The target is a bacterial HEPN domain-containing protein.

Target sequence: MNNSLFSFGEDCGSNACLNWTHDTIRLYINGYLKAAEELTHKVIETSSDQDILVYPIVFLYRQYIELNLKNIIKESRIILSEGCGFPEHHKIWNLWCVSNGLMKKIINKIDKGIQEYITKEDTDCISKIIHDFANIDKESFTFRYPKDKNGHNNLDGIMYINLKNLHNNMKILAEKLGKFNSVIDLIRERE

Starting minibinder sequence: SKPLQRVENQDGVVMYVTLRQLLKIADALDAAGVDLDKQIVEFYGVEMTLQEVYNDLKILIKR

Predicted complex (target, then binder):
């Protein structure tokens, strides 16, 4: 007797519950971040597999950034009555610039008291991390495939990525983007 | 409906709360003498101390 590939099991702790919420994008965002961090901790603790796990680790962090920024844009546009979509490209620098601009509009038009919560130091820090990331992987393909669409090797000229340094910077980024999410969620609570 | 935040503590217990509810929970624990610097939570996917979350929410919400 064979169970379907996607089925409920009697070991309740192994069942992932799907479709219990309409807002699943946050689960995807958090899941990508957690997976990247778990793999990174494994590499650091074991001092092994750096050379093969770097590709999925950076890919998962990249997915986290892109989806988080797209979600911030979508929700910010709804708050501002400026639509309900997000850009459908993968250019994280551009997504960041739009996200930051929309947050400035929210501060100026909806609740100027937020100005003390998200500081210039916060946004400068986000800008630096995302700029560095975008320079390596502008359109989401560099860590997914060894060659770009023109047949050129991705990552030419980069010899090393220190995964502990990446993790530390990604934690800082995630904490500061969390401030954007908190602003959006607080405004939505009031509605 | 109001947005709910997924918060996971270090024992793997998950709750879904609004930001205002989370602030009230942290405030009650602080008042009860719990050391919030020793309480690790996952908030927006990030491992943080509950003290850090509490301080951020106090600034944001302006009680």
């Amino acid at each position: 007797m064979n169970n379907s590939l996607f089925s409920f099991g009697e070991d309740c702790g192994s069942n992932a519950c799907l479709n219990w919420t309409h807002d699943t994008i946050r689960l995807y965002i958090n899941g990508y971040l957690k997976a990247a961090e778990e793999l990174t901790h494994k590499v650091i603790e074991t001092s092994s597999d750096q050379d093969i796990l770097v590709y999925p680790i950076v890919f998962l962090y990249r997915q986290y950034i892109e989806l988080n920024l797209k979600n911030i844009i979508k929700e910010s546009r709804i708050i501002l009555s400026e639509g309900c979509g997000f850009p459908e490209h993968h250019k994280i620098w551009n997504l960041w610039c739009v996200s930051n601009g929309l947050m400035k509009k929210i501060i100026n038009k909806i609740d100027k008291g937020i100005q003390e919560y998200i500081t210039k130091e916060d946004t400068d820090c986000i800008s630096k991390i995302i700029h560095d990331f975008a320079n390596i992987d502008k359109e989401s393909f560099t860590f997914r495939y060894p060659k770009d669409k023109n047949g050129h090797n991705n990552l030419d000229g980069i010899m090393y990525i220190n995964l502990k340094n990446l993790h530390n910077n990604m934690k800082i980024l995630a904490e500061k983007l969390g401030k954007f999410n908190s602003v959006i969620d607080l405004i939505r609570e009031r509605e | 409906s109001k947005p709910l935040q997924r918060v996971e503590n270090q024992d793997g217990v998950v709750m879904y709360v609004t930001l205002r509810q989370l602030l009230k929970i942290a405030d009650a624990l602080d008042a009860a003498g719990v050391d919030l610097d020793k309480q690790i939570v996952e908030f927006y996917g990030v491992e943080m101390t509950l003290q850090e979350v509490y301080n951020d929410l106090k600034i944001l919400i302006k009680r």

All structures and binding outcomes described here are computed predictions, not measurements.

## Variant L60Y

L60Y replaces Leu60 in the binder's second helix, which packs against target Tyr117, Ser182, Val183 and Leu186. The binder bearing L60Y is predicted to bind far worse than the running best, here the starting design. No reliable complex emerges, suggesting that tyrosine fits this largely hydrophobic patch poorly.

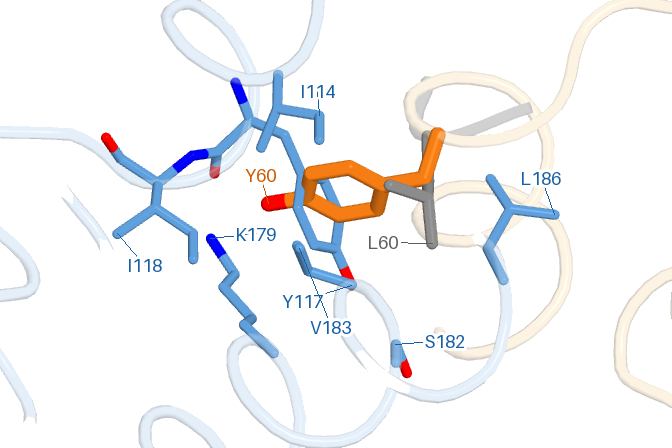
L60Y overlaid on the earlier pose, with the old side chain gray, the new one orange and target residues, including Tyr117, Val183 and Leu186, blue. These views use one predicted model apiece and draw its polar contacts as dashes; only those that persist from model to model count as bonds in the text.

## Variant Q39E

Q39E alters a binder loop residue that has no stable contact with the target. Judged against the running best, it improves predicted binding and is carried forward. Glu39 makes no lasting contact either, so the contacts leave the gain unexplained.

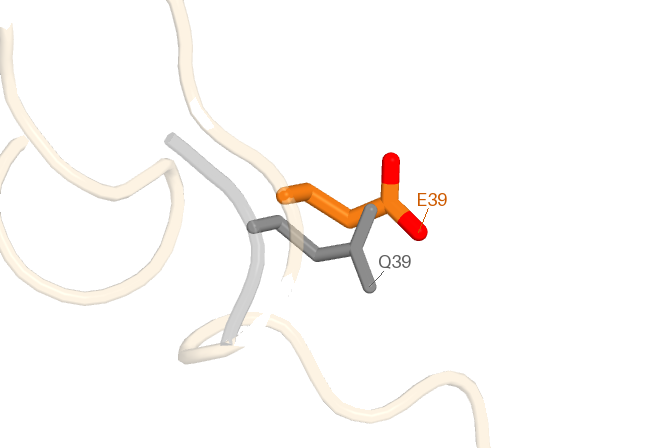
Q39E, with no target residue near enough to draw.

## Variant L60E

L60E puts a charge in place of the binder leucine lying against target Tyr117, Ser182 and Leu186. The computed outcome relative to the running best is strongly negative. The binder cannot be placed with confidence, plausibly because burying a carboxylate against nonpolar side chains is costly.

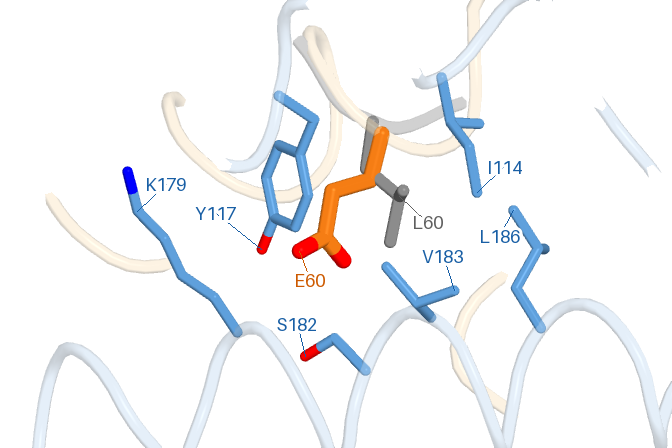
L60E overlaid on the earlier pose, near target Tyr117, Ser182 and Leu186.

## Variant F43M

F43M replaces a phenylalanine in the binder's third strand that only grazes target Ser182. This variant is expected to bind far less well than the running best. Met43 has no persistent target contact, and neighbouring binder Tyr44 loses its hydrogen bond to the backbone of target Asn181. The ring may therefore help position the adjoining loop.

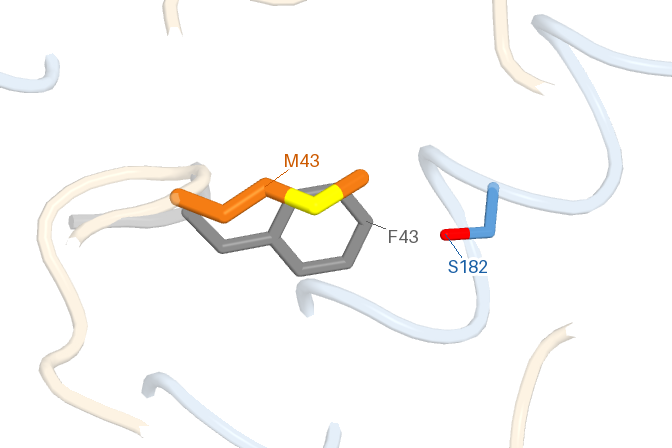
F43M beside target Ser182.

## Variant L19N

L19N changes Leu19 in the binder's first helix, which rests on target Ser182, Asp185, Leu186 and Glu189 and makes a backbone hydrogen bond to Glu189. Compared with the running best, it greatly diminishes predicted binding. No dependable pose is found; a polar amide probably cannot replace leucine's hydrophobic packing.

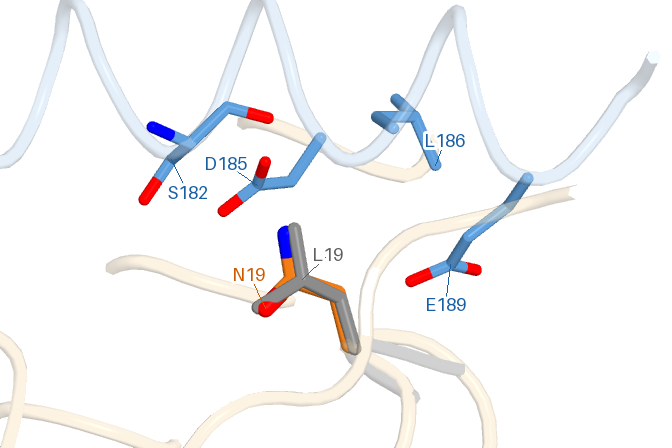
L19N overlaid on the earlier pose, near target Ser182, Asp185, Leu186 and Glu189.

## Variant L60M+R63Q

L60M+R63Q alters binder Leu60, seated on target Tyr117, Ser182 and Leu186, and the binder's terminal Arg63. On the target, this arginine forms a salt bridge with Asp111, hydrogen-bonds to the Gly113 backbone, touches Gly113 and Ile114, and approaches the like-charged Arg190. The modelled outcome is strongly negative against the running best. No credible complex results. A more flexible side chain at 60 or the lost salt bridge could be responsible, but their effects cannot be separated.

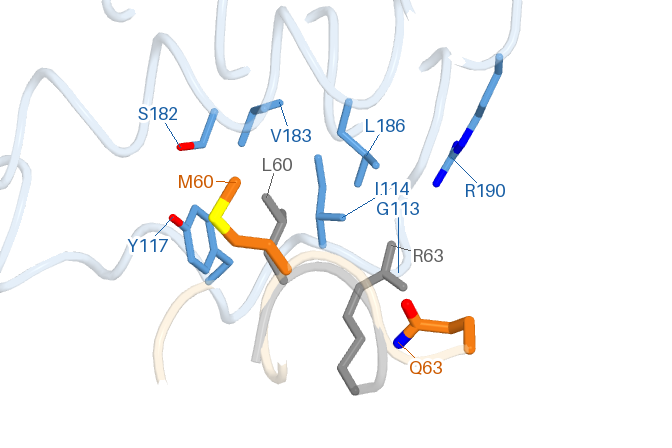
L60M+R63Q overlaid on the earlier pose, near target Gly113, Tyr117, Leu186 and Arg190.

## Variant M48R+I59L

M48R+I59L changes Met48 in the binder's fourth strand, which lacks stable target contacts, and Ile59 in its second helix, which leans on target Tyr117. The binder bearing both is predicted to bind better than the running best, and both are retained. Leu59 keeps the Tyr117 contact, while Arg48 brushes target Glu175. Charge complementarity or leucine's greater helix propensity may help, though neither substitution can be credited alone.

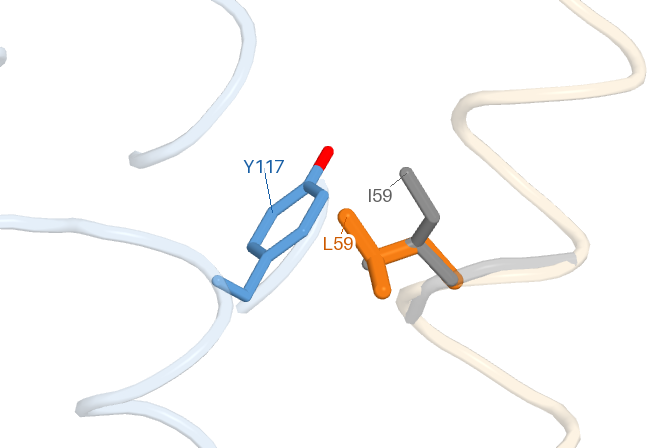
I59L beside target Tyr117.

## Variant F43Y+I61P

F43Y+I61P replaces binder Phe43, in marginal contact with target Ser182, and Ile61 of the binder's second helix, which meets target Leu186. Judged against the running best, the pair sharply reduces predicted binding. Tyr43 still skims Ser182, whereas Pro61 contacts target Asp111 and Ile114 and makes a backbone hydrogen bond to target Arg190. Binder Leu60 gains target Val183, but binder Arg20 loses Leu186 and binder Arg63 loses its Asp111 salt bridge. Proline may distort the helix end, although a cost from F43Y cannot be excluded.

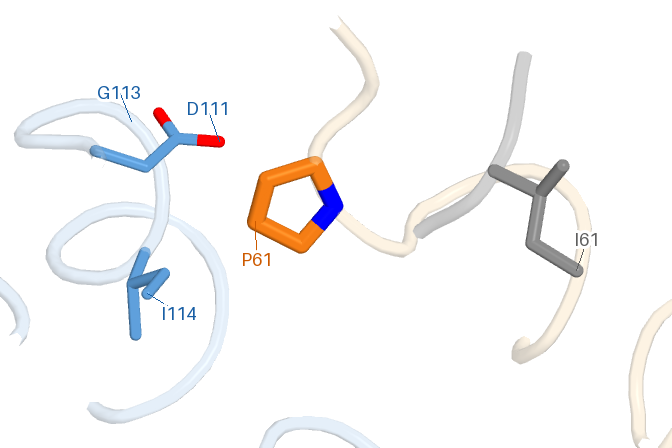
I61P near target Asp111, Gly113 and Ile114, with the old binder overlaid on the new pose.

## Variant E8K

E8K reverses the charge of Glu8 in the binder's first strand, a salt-bridge partner of target Lys34. The computed outcome is essentially flat, and the running best stands. Lys8 now lies near the like-charged Lys34, and binder Asp56 loses its hydrogen bond to target Tyr117. Both lost interactions appear dispensable.

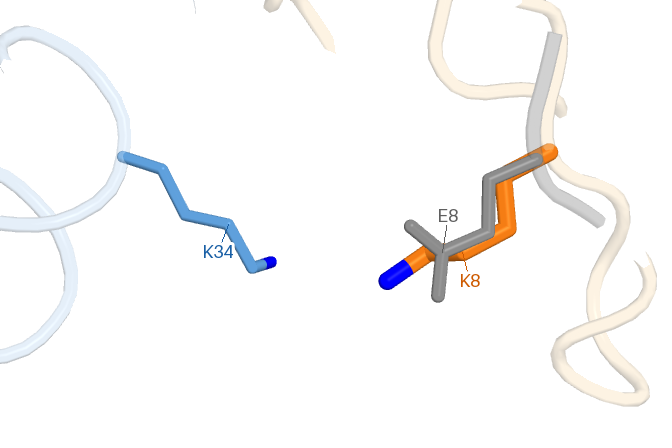
E8K beside target Lys34.

## Variant R48L

R48L removes the binder arginine that lightly contacts target Glu175. The resulting binder is predicted to bind far worse than the running best, and it adopts no reliable pose. Lost charge attraction cannot be the whole explanation, since uncharged methionine supported a complex earlier; leucine's branched shape may suit this site poorly.

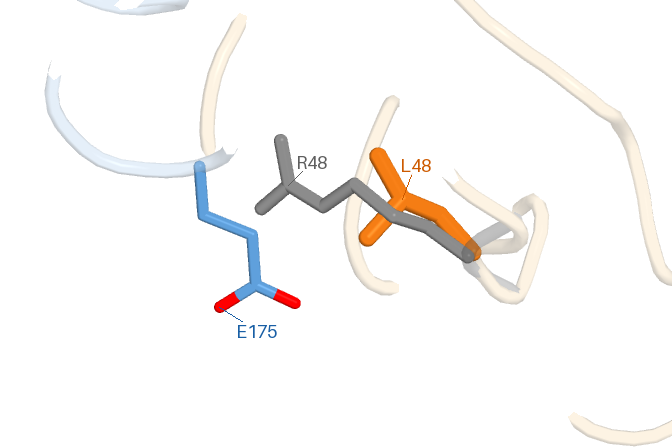
R48L overlaid on the earlier pose, beside target Glu175.

## Variant Q51R

Q51R changes a glutamine in the binder's second helix that has no regular target partner. Relative to the running best, it leaves predicted binding about the same and is not kept. Arg51 also lacks stable contacts, which probably explains the tolerance.

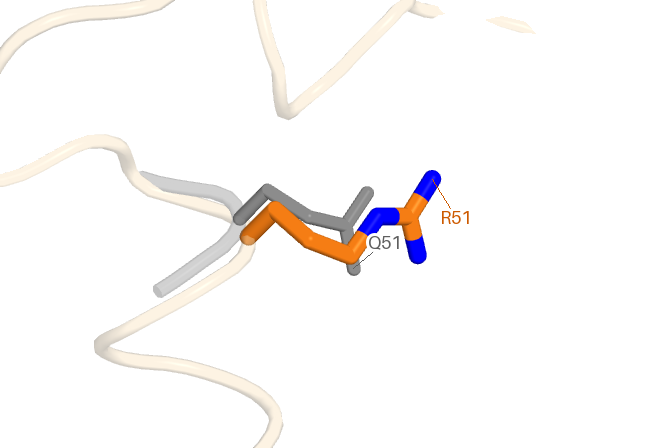
Q51R, with no target residue close enough to show.

## Variant Y16R

Y16R replaces Tyr16 in the binder's second strand, which packs against Trp20 in a target loop. The computed outcome against the running best is negative. Arg16 still meets Trp20, but binder Glu8 and Asp56 lose their respective bonds to target Lys34 and Tyr117. Because E8K shed those bonds without evident cost, poorer packing without the aromatic ring is the likelier cause.

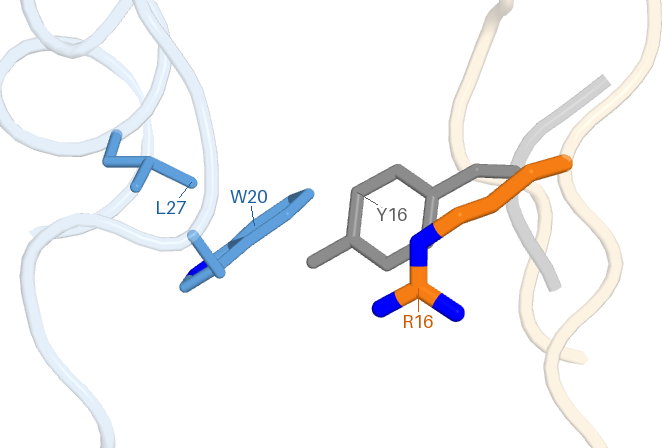
Y16R near target Trp20 and Leu27.

## Variant P3K

P3K alters Pro3 in the binder's N-terminal loop, which lies on target Asp185, Arg188 and Glu189. This binder is expected to bind about as well as the running best, which is retained. Lys3 forms salt bridges with target Asp23, Glu75 and Asp185 but approaches target Arg26 and Arg188, and binder Lys2 loses contact with Glu189. Repulsion and desolvation may offset the new attractions.

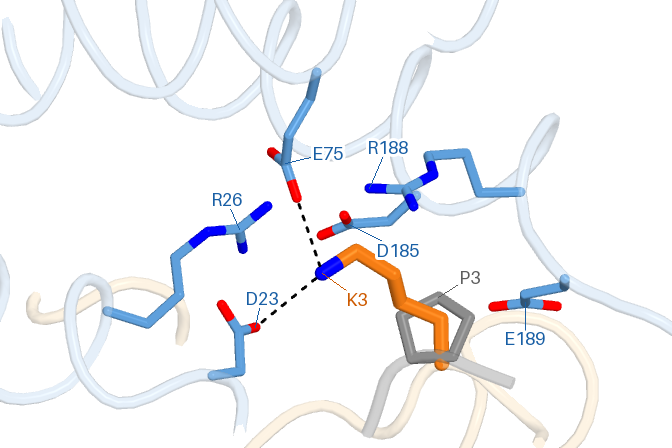
P3K among target Asp23, Arg26, Glu75, Asp185 and Arg188.

## Variant P3V

P3V exchanges the same proline, resting on target Asp185, Arg188 and Glu189, for valine. Judged against the running best, it diminishes predicted binding. Val3 keeps Asp185 and Arg188, but Glu189 loses its contacts with binder positions 2 and 3 and its backbone hydrogen bond with binder Arg20. The salt bridge of binder Glu8 also disappears. Proline may steady the loop, with valine lacking lysine's compensating salt bridges.

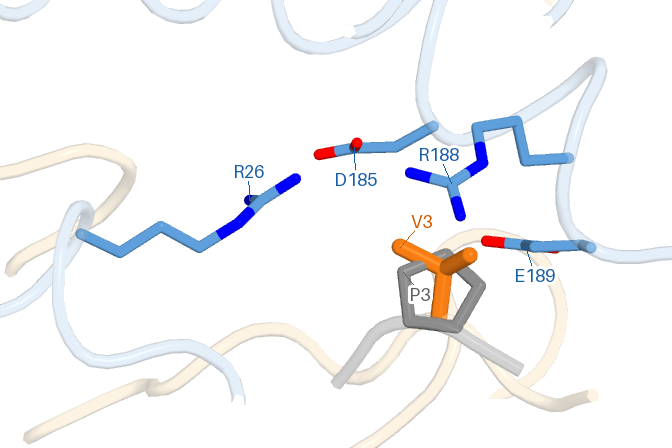
P3V near target Asp185, Arg188 and Glu189.

## Variant L19I

L19I substitutes an isomer for binder Leu19, which contacts target Ser182, Asp185 and Leu186 and makes a backbone hydrogen bond to target Glu189. The modelled outcome is roughly neutral, leaving the running best in place. Ile19 retains only Ser182 and Leu186, while binder Thr18 gains a hydrogen bond to Glu189 and binder Arg20 loses its own. Taken with L19N, this suggests that hydrophobicity matters more here than exact branching.

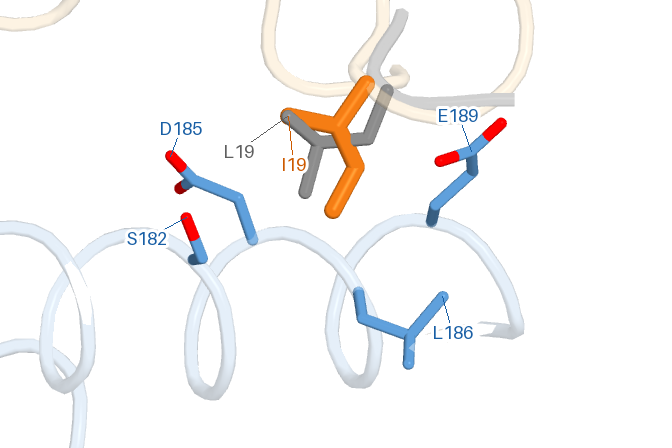
L19I near target Ser182, Asp185, Leu186 and Glu189.

## Variant Y44R

Y44R replaces a binder loop tyrosine that covers target Gly178, Asn181 and Ser182 and hydrogen-bonds to target Asp185 and the Asn181 backbone. The binder bearing Y44R is predicted to bind better than the running best and replaces it. Arg44 forms a salt bridge with Asp185 and hydrogen-bonds to Ser182 and the Gly178 backbone, while binder Val46 shifts from target Ala174 to Leu33. Arginine probably suits this polar stretch of helix by adding a complementary charge while still packing against Asn181 and Ser182.

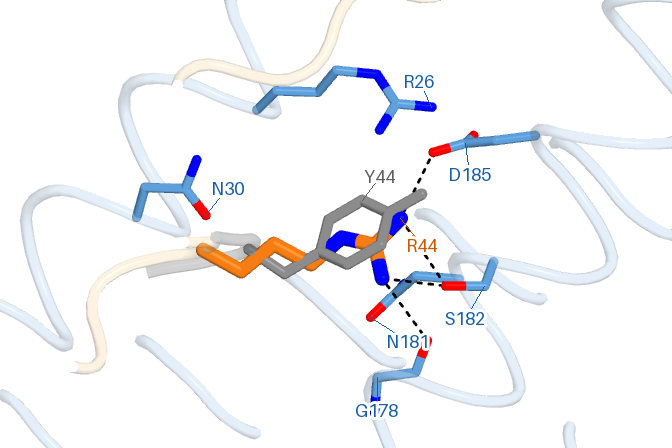
Y44R near target Gly178, Asn181, Ser182 and Asp185.

## Variant P3Y+T18R

P3Y+T18R enlarges two binder loop residues: Pro3, against target Asp185, Arg188 and Glu189, and Thr18, against Glu189. Compared with the running best, the pair greatly weakens predicted binding. No trustworthy pose is obtained. Crowding around Glu189 is possible, but neither substitution is tested alone.

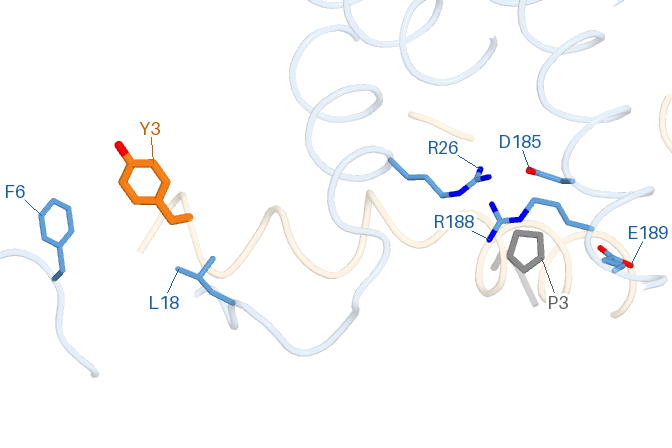
P3Y overlaid on the earlier pose, near target Arg26, Asp185, Arg188 and Glu189.

## The final design and the target's preferences

The best design overall carries Q39E+Y44R+M48R+I59L and is predicted to bind far better than the start, with a confidently modelled interface.

Final sequence: SKPLQRVENQDGVVMYVTLRQLLKIADALDAAGVDLDKEIVEFRGVERTLQEVYNDLKLLIKR

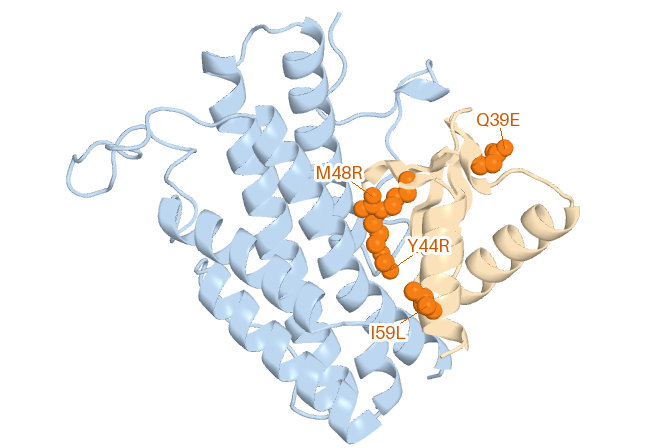
The final complex, with the target pale blue, the binder pale orange and side chains differing from the start as orange spheres.

The predictions favor aliphatic side chains against the target patch around Tyr117, Ser182 and Leu186: leucine at binder position 60 and leucine or isoleucine at 19, supported by binder Leu59 and Ile61. Beside this patch they favor arginine at 44 and 48, which in the final model form salt bridges with target Asp185 and Glu175, respectively. They also favor keeping binder Tyr16 against target Trp20, phenylalanine at 43, proline or lysine at 3 and, for reasons the contacts do not reveal, glutamate at 39. Binder positions 8 and 51 tolerate a positive charge.

The predictions disfavor tyrosine or glutamate at binder position 60, asparagine at 19, arginine at 16, valine at 3 and possibly proline within the second helix. They also weigh heavily against methionine at 43 and leucine at 48, so a residue with little direct target contact is not necessarily free to change.